A minibinder for an AbiEii/AbiGii family nucleotidyl transferase toxin

The starting design is a 64-residue minibinder that lays two strands and two helices against its target, a bacterial nucleotidyl transferase of the AbiEii/AbiGii toxin family.

Target sequence: MRSLLMGGQACILYGGAEFSRDTDIVTVADDENLRRLRAAVDELQAENIAVPPFERRFLEAGHAVHFRCRVPDAQGVRLDVMTKVRGLPDFQTLWNRRTTVRTAEETIEVLSLPDLVSAKKTQRDKDWPMTTRLVEAHYARHVECSDDTTVDFWLREARSPAILIDVASRAPARCRQAMAERPLLAHAIAGDESSLVAALRAEEDTEREADRRYWAPLKRELEALRRERRRDQSAPVDPADGFRVSEDRMDGDTP

Starting binder: RERDRFSIRVTISDNDDDDEEDVTISGRRTFRSFLLFLVFAVYLKQGNSSFLPLYRSLYDIYSQ

Modelled complex:
């Protein structure tokens, strides 16, 4: 049974962040895994937050399922579970290229850095600086001793004009090859920082729109579920009833 | 409290080099969230461990 750490906690492990309140995982929606996950959720006294319910069919459709822990030791901690990530291949492919992180006590299986960067290209403003920091941290660790795979990763994913210009000057042939897939690299070869800034923004805007299109049908399904829940509750509205106030946005919009 | 910092020594195995690093986690809530993932990784892998005792043990180890 397999799961991969992703989201803000994975960013911490790669040096892209120091703070994240949520535990985000990608996993497989098989019967045994879901039983084990349900047992853990029960032990945590965790509540399924709003919609969708914790059911295989919603995970298989591409929804995230959200929990908040109520047991005193973990009170208020969020757990977010997905089985599909926009723009990424199936779980077996993600698993085969995963990063293994060892602590003194345990081994952690983590989404690879390139896959984590892809997963963070969302419609949310806060995710874009994190993609930049992830690649900056990797560049800082490896710039003095890098192989071709590392150079290709920076050419594909770096979002810092100075890094792109530096990598283009260090590896001009690889940069020219990468232009077929990332046209903005022409500006890096030219040392044109202002054109790089504009082109990087255009890439971000394209990804934000793709993310909105991806989530639109899933959001409509969630709204239909909310209407069903109101209908099933069918009680006359008592004006004195409080309404559920959840000011937390669901982080499951984009992992 | 929320300004608390926690340091966890890790080894990251990529590209055939084992790099030891100290990972800094800011805030008690982030630290608890990270520990939940460690316990989930074990629990989902093995399926026969009691979740809360393992969580409490790891909290004590890493919180100093």
């Amino acid at each position: 049974m397999r799961s991969l750490l992703m989201g803000g906690q994975a960013c911490i492990l790669y040096g892209g962040a120091e703070f994240s309140r949520d535990t985000d995982i990608v996993t497989v929606a098989d019967d045994e895994n879901l039983r084990r996950l349900r047992a853990a959720v029960d032990e945590l006294q965790a509540e399924n937050i709003a919609v969708p319910p914790f059911e295989r069919r919603f995970l298989e459709a591409g929804h995230a399922v959200h929990f908040r822990c109520r047991v005193p030791d973990a009170q208020g901690v969020r757990l977010d579970v997905m089985t599909k990530v926009r723009g990424l291949p199936d779980f077996q492919t993600l698993w085969n290229r995963r990063t293994t992180v060892r602590t003194a006590e345990e081994t952690i299986e983590v989404l690879s850095l390139p896959d984590l960067v892809s997963a963070k290209k969302t419609q949310r403003d806060k995710d874009w600086p994190m993609t930049t920091r992830l690649v900056e941290a990797h560049y800082a660790r490896h710039v003095e001793c890098s192989d071709d795979t590392t150079v290709d990763f920076w050419l594909r994913e770096a979002r810092s004009p100075a890094i792109l210009i530096d990598v283009a000057s260090r590896a001009p042939a690889r940069c020219r090859q990468a232009m077929a897939e990332r046209p903005l690299l022409a500006h890096a070869i030219a040392g044109d920082e202002s054109s790089l800034v504009a082109a990087l923004r255009a890439e971000e805007d394209t990804e934000r729109e793709a993310d909105r299109r991806y989530w639109a049908p899933l959001k409509r399904e969630l709204e239909a579920l909310r209407r069903e829940r109101r209908r099933d509750q069918s009680a006359p509205v008592d004006p004195a009833d409080g309404f559920r106030v959840s000011e937390d946005r669901m982080d499951g919009d984009t992992p | 409290r929320e300004r608390d910092r926690f340091s966890i020594r890790v080894t990251i195995s990529d590209n055939d080099d084992d790099d030891e690093e100290d990972v800094t986690i800011s805030g008690r809530r982030t630290f608890r969230s990270f520990l939940l993932f460690l316990v989930f990784a074990v629990y989902l892998k093995q399926g026969n461990s009691s979740f809360l005792p393992l969580y409490r043990s790891l909290y004590d180890i890493y919180s100093q």

Binder Thr11, Ser13 and Ser26 pair backbone to backbone with target Arg102, Thr100 and Glu18, respectively. The binder's first helix sets Phe34, Leu36, Phe37 and Phe40 on a largely hydrophobic surface, while its second reaches target Asp73 and Glu105. All structures and effects here are computed rather than measured, and come from comparing predicted interfaces. Each mutant is built on the best design so far, called the parent, and judged against it.

The first mutant combines Leu58Ile and Ile61Val in the second helix, where both original residues rest on target Glu105. The predicted outcome is a complex of about unchanged stability, so the parent stays. The mutant cannot be placed reliably, so contacts offer no explanation.

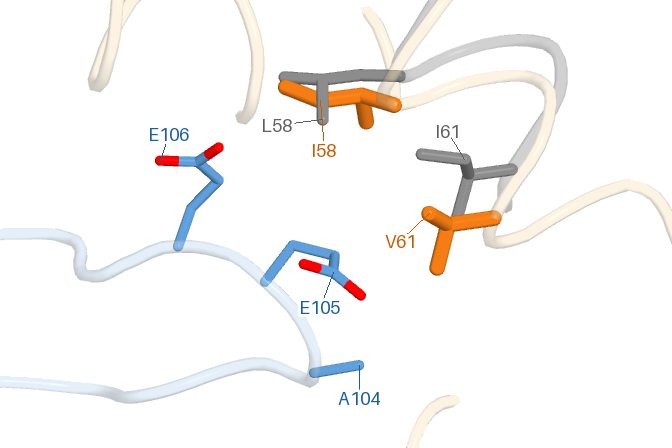
Leu58Ile and Ile61Val near target Glu105, with old side chains gray, new ones orange and target residues blue. The close-ups each come from a single predicted structure, whose polar contacts are dashed; the description keeps to bonds found in a majority of the models.

Ile12Arg replaces a first-strand residue touching target Val101, and Val42Pro a first-helix residue touching target Glu106. Basically, the pair pushes predicted binding downward, and it is dropped. No dependable pose emerges. Proline may disturb the helix, or arginine may suit a nonpolar contact poorly.

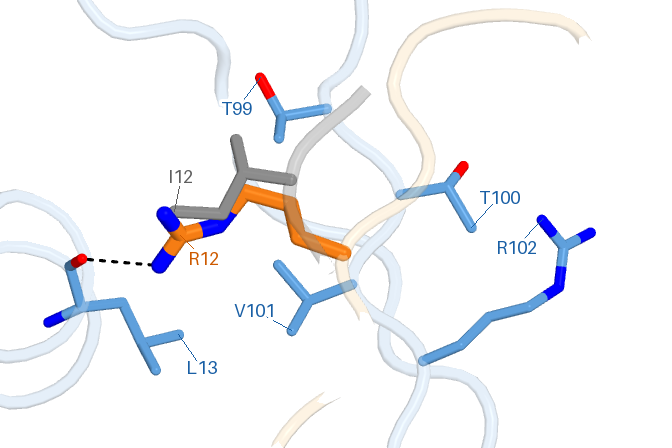
Ile12Arg near target Leu13, Thr100 and Val101.

Leu36Trp and Tyr43Phe alter the first helix, where the leucine meets target Leu44, Ala74 and Val77, and the tyrosine meets target Ala40. This mutant's predicted affinity rises above the parent's, and both replacements are kept. The tryptophan lies against target Leu44 and Ala74, and the phenylalanine against target Ala40 and Glu43. The larger indole may cover the hydrophobic patch more fully, though either replacement could be responsible.

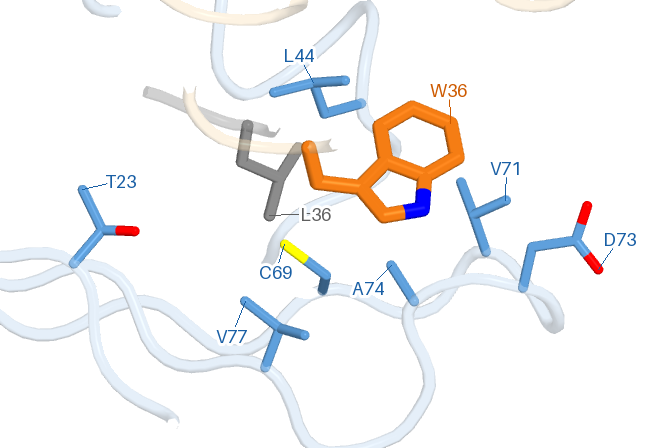
Leu36Trp among target Leu44, Asp73, Ala74 and Val77.

Phe37Ser and Phe40Ile remove two rings from that helix. The first contacts target Leu5, Thr23 and Ile108, and the second target Ile25, Leu37, Ala40, Leu44 and Leu79. Relative to the parent, the pair makes the modelled interaction much stronger, and this becomes the parent. The binder shifts: its Ser37 hydrogen-bonds to target Gln9 and Thr23, its Ile40 touches target Thr23, and its Lys45 pairs with the backbone of target Met1, although its Arg5 loses a salt bridge to target Glu18. Smaller side chains plausibly let the helix settle better. A residue with many contacts can still be worth replacing.

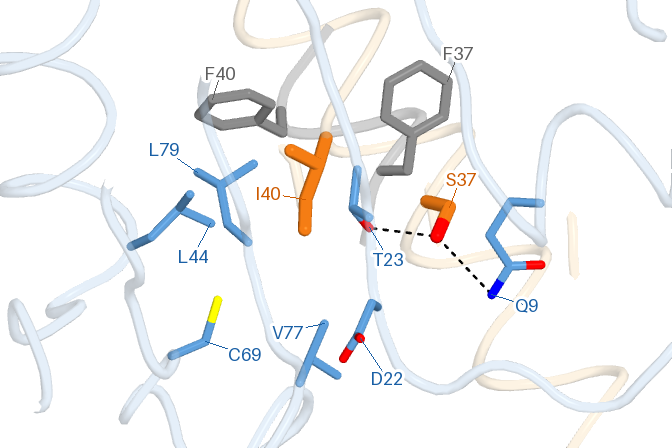
Phe37Ser and Phe40Ile facing target Gln9, Thr23, Leu44 and Leu79.

Arg29Glu and Leu38Ile also lie in the first helix. The arginine has no consistent partner in this parent, and the leucine only grazes target Thr103 and Ile108. The pair seems favorable to predicted binding and is carried forward. The glutamate now lies against target Arg21 and the isoleucine packs against target Thr103 and Ile108. Better matching of charge or shape may outweigh the hydrogen bonds that binder Ser37 loses.

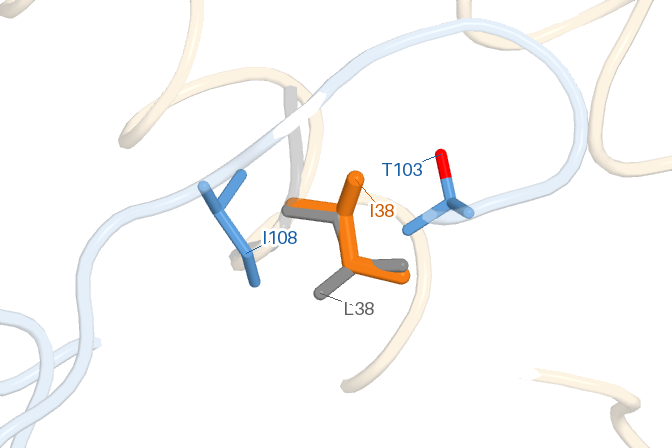
Leu38Ile beside target Thr103 and Ile108.

Thr30Gly removes a first-helix side chain resting on target Phe19, while Ser50Thr changes a loop residue with no lasting target contact. Against the target, this mutant is predicted to perform better than the parent, and it takes over. The glycine just brushes target Phe19, and the new threonine remains unengaged. However, target Glu18 gains a salt bridge with binder Arg5, packing with binder Thr24 and a backbone bond with binder Ser26. Less bulk may let the strands approach this target loop.

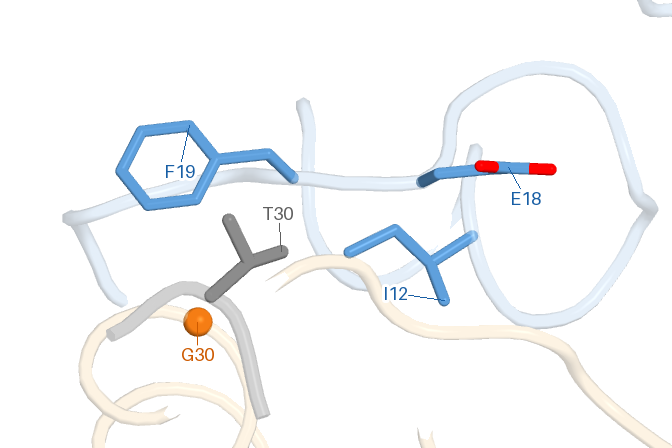
Thr30Gly near target Ile12, Glu18 and Phe19.

Ser26Arg changes a second-strand serine bonded to target Glu18 through both backbone and side chain, and Ser37Ala changes one nestled against target Gln9 and Thr23. The computed outcome leaves the complex about as stable, and neither is kept. The arginine retains the backbone bond and reaches target Phe19, while alanine preserves the packing, suggesting that neither hydroxyl is essential.

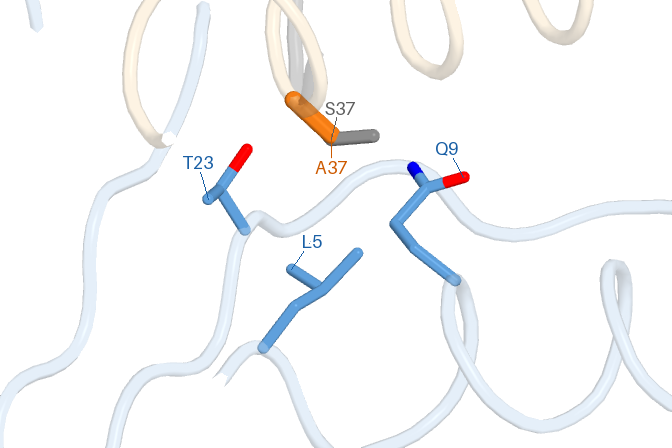
Ser37Ala facing target Leu5, Gln9 and Thr23.

Ser26Arg, at the same contact with target Glu18, is next paired with Phe43Tyr, whose original ring sits on target Ala40 and Glu43. In essence, predicted binding moves nowhere, and the parent stays. The tyrosine adds a hydrogen bond to target Glu43 while the side-chain bond to target Glu18 disappears. These may cancel, or both may be worth little in competition with water.

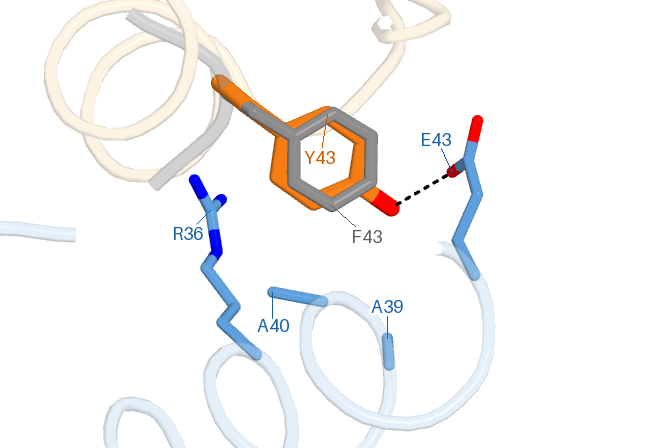
Phe43Tyr near target Arg36, Ala40 and Glu43.

Another mutant joins Ser26Arg to Arg32Ile, replacing a first-helix arginine that bonds to the backbone of target Asp73 and Gln75. Its expected affinity stays level with the parent's, so it is set aside. The isoleucine only skims target Asp73, while binder Trp36 gains contact with target Leu44. The lost hydrogen bonds appear dispensable or compensated.

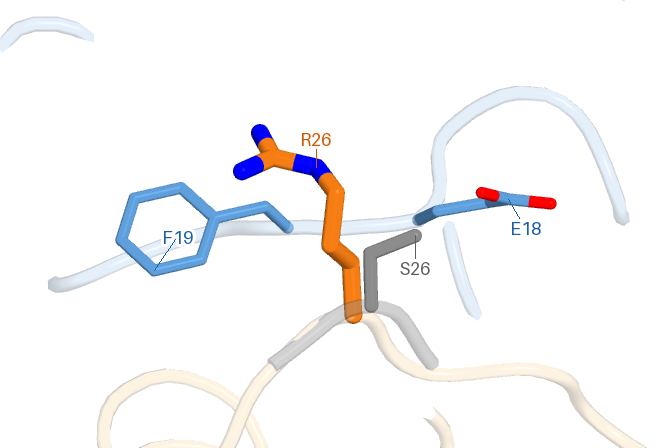
Ser26Arg beside target Glu18 and Phe19.

Ser13Asp alters a first-strand residue paired with target Thr100, and comes with Phe43Tyr over target Ala40 and Glu43. Compared with the parent, the modelled interaction is much weaker, and the mutant is discarded. The tyrosine keeps the ring's packing, but the binder shifts and its first strand loses contacts with target Thr100, Val101 and Arg102. Since Phe43Tyr was tolerated earlier, aspartate, a poor strand former, is the likelier cause.

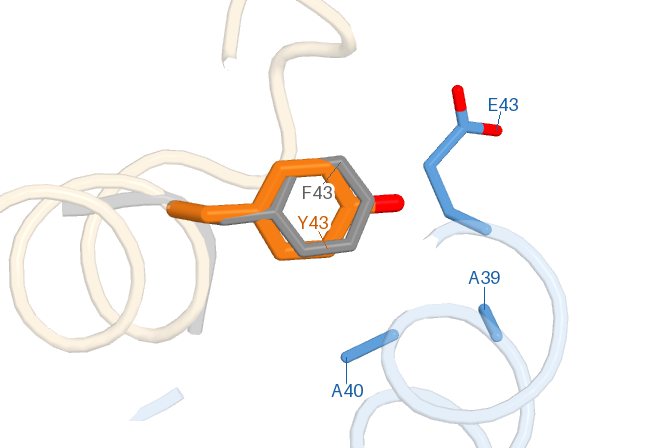
Phe43Tyr beside target Ala39, Ala40 and Glu43.

Ile12Leu and Asp19Glu modify light strand contacts, the former with target Leu13 and Thr99 through Val101, the latter with target His142. They appear inconsequential for predicted binding and are not adopted. The leucine packs against target Tyr14 and Thr99, and the longer glutamate hydrogen-bonds to target His142. Added contacts alone evidently do not guarantee a gain.

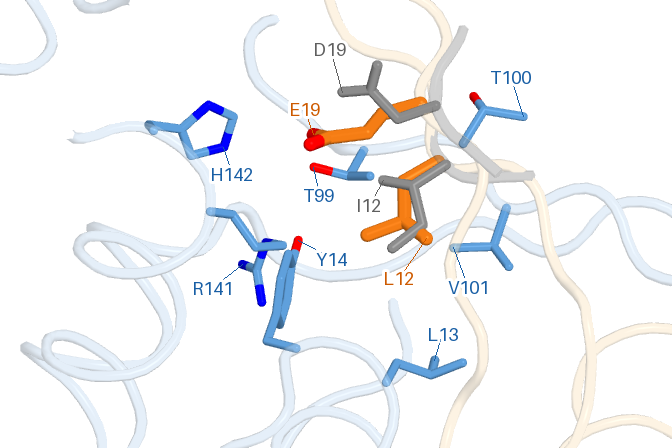
Ile12Leu and Asp19Glu near target Tyr14, Thr99 and His142.

Ile25Met replaces a second-strand residue lying on target Ile12, and Gly47Asn a loop residue without a regular target partner. This mutant is predicted to perform far worse than the parent and is rejected. Its placement is uncertain, so contacts cannot say why. The strand may need its beta-branched residue, or the loop may need glycine's backbone freedom.

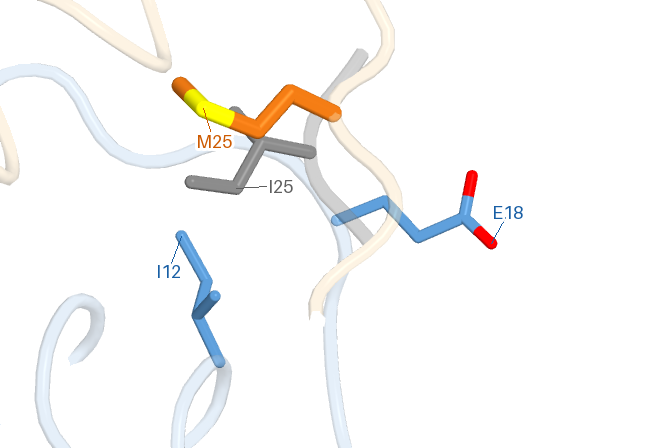
Ile25Met, laid onto the parent's pose, near target Ile12 and Glu18.

Ser33Ala and Ser37Ala remove first-helix hydroxyls, the former beside target Arg21, the latter beside target Gln9 and Thr23. The predicted result is an essentially unchanged complex, and the parent is retained. Both alanines keep those contacts, so small size may matter more here than polarity.

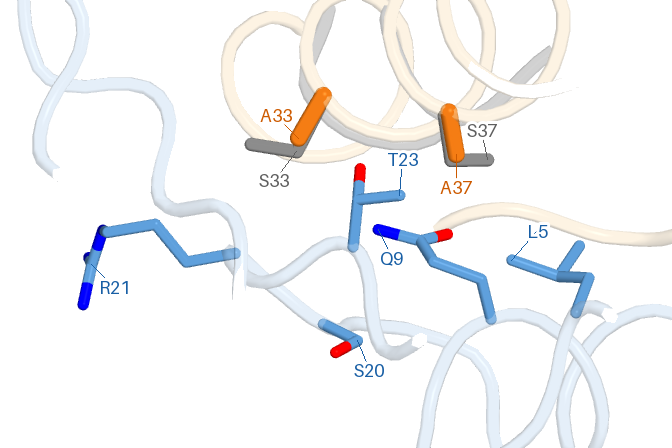
Ser33Ala and Ser37Ala facing target Gln9, Arg21 and Thr23.

Thr11Gln changes the strand residue paired with target Arg102, and Phe34Met the helix ring on target Ile12 and Leu13. Put simply, they drive predicted binding sharply downward, and both are dropped. The glutamine holds no stable contact, the methionine touches target Gln9 and Leu13, and binder Arg5 and Ser26 lose their salt bridge and backbone bond to target Glu18. Disrupted strand pairing is a plausible cause, though the missing ring may contribute.

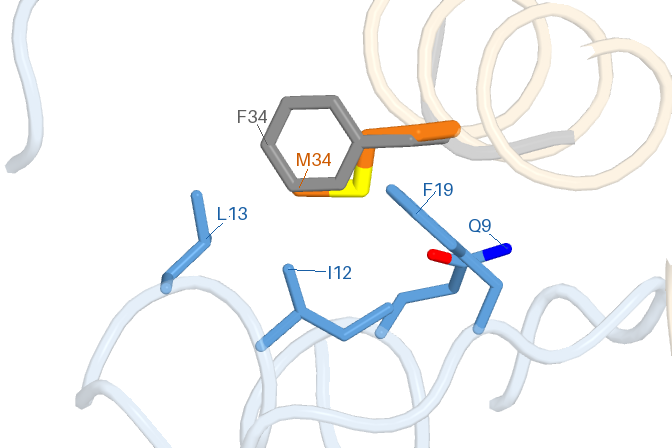
Phe34Met among target Gln9, Ile12, Leu13 and Phe19.

Phe34Ile replaces that same ring, while Lys45Arg changes a first-helix residue bonded to target Met1 and Thr107 and salt-bridged to target Glu109. Computed affinity remains about level, and the parent stays. The isoleucine covers target Gln9, Ile12 and Leu13, and the arginine keeps the bonds but loses the salt bridge. Binder position 34 apparently does not require an aromatic ring.

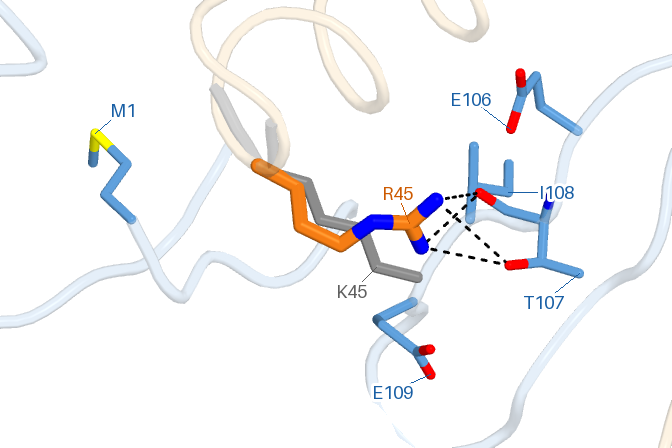
Lys45Arg near target Met1, Thr107 and Glu109.

The best design overall is the sixth mutant, carrying Arg29Glu, Thr30Gly, Leu36Trp, Phe37Ser, Leu38Ile, Phe40Ile, Tyr43Phe and Ser50Thr. It is predicted to bind far better than the start, with a confidently modelled interface.

Final binder: RERDRFSIRVTISDNDDDDEEDVTISGREGFRSFLWSIVIAVFLKQGNSTFLPLYRSLYDIYSQ

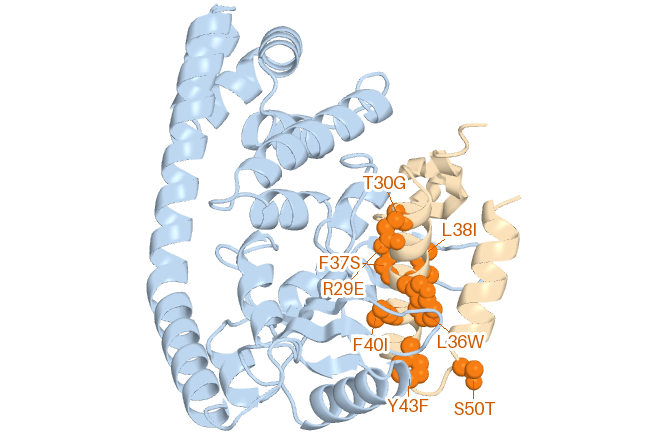
The whole final complex, target pale blue and binder pale orange, with side chains that differ from the start as orange spheres.

For this target, the predictions favor a binder that pairs its backbone at positions 11, 13 and 26 with target Arg102, Thr100 and Glu18, and at 44 and 45 with target Met1. Along the binder's first helix, they favor serine or alanine at 33 and 37, isoleucine at 38 and 40, a hydrophobe such as phenylalanine or isoleucine at 34, and aromatics at 36 and 43. Glutamate at binder position 29 and glycine at 30 appear to suit the target loop around Phe19. Because replacements came in pairs, these individual preferences remain inferences.

The predictions disfavor keeping both bulky rings at binder positions 37 and 40. They also argue against changes that may unsettle the binder's backbone or strand pairing: glutamine at 11, arginine at 12, aspartate at 13, methionine at 25, proline at 42 and the loss of glycine at 47.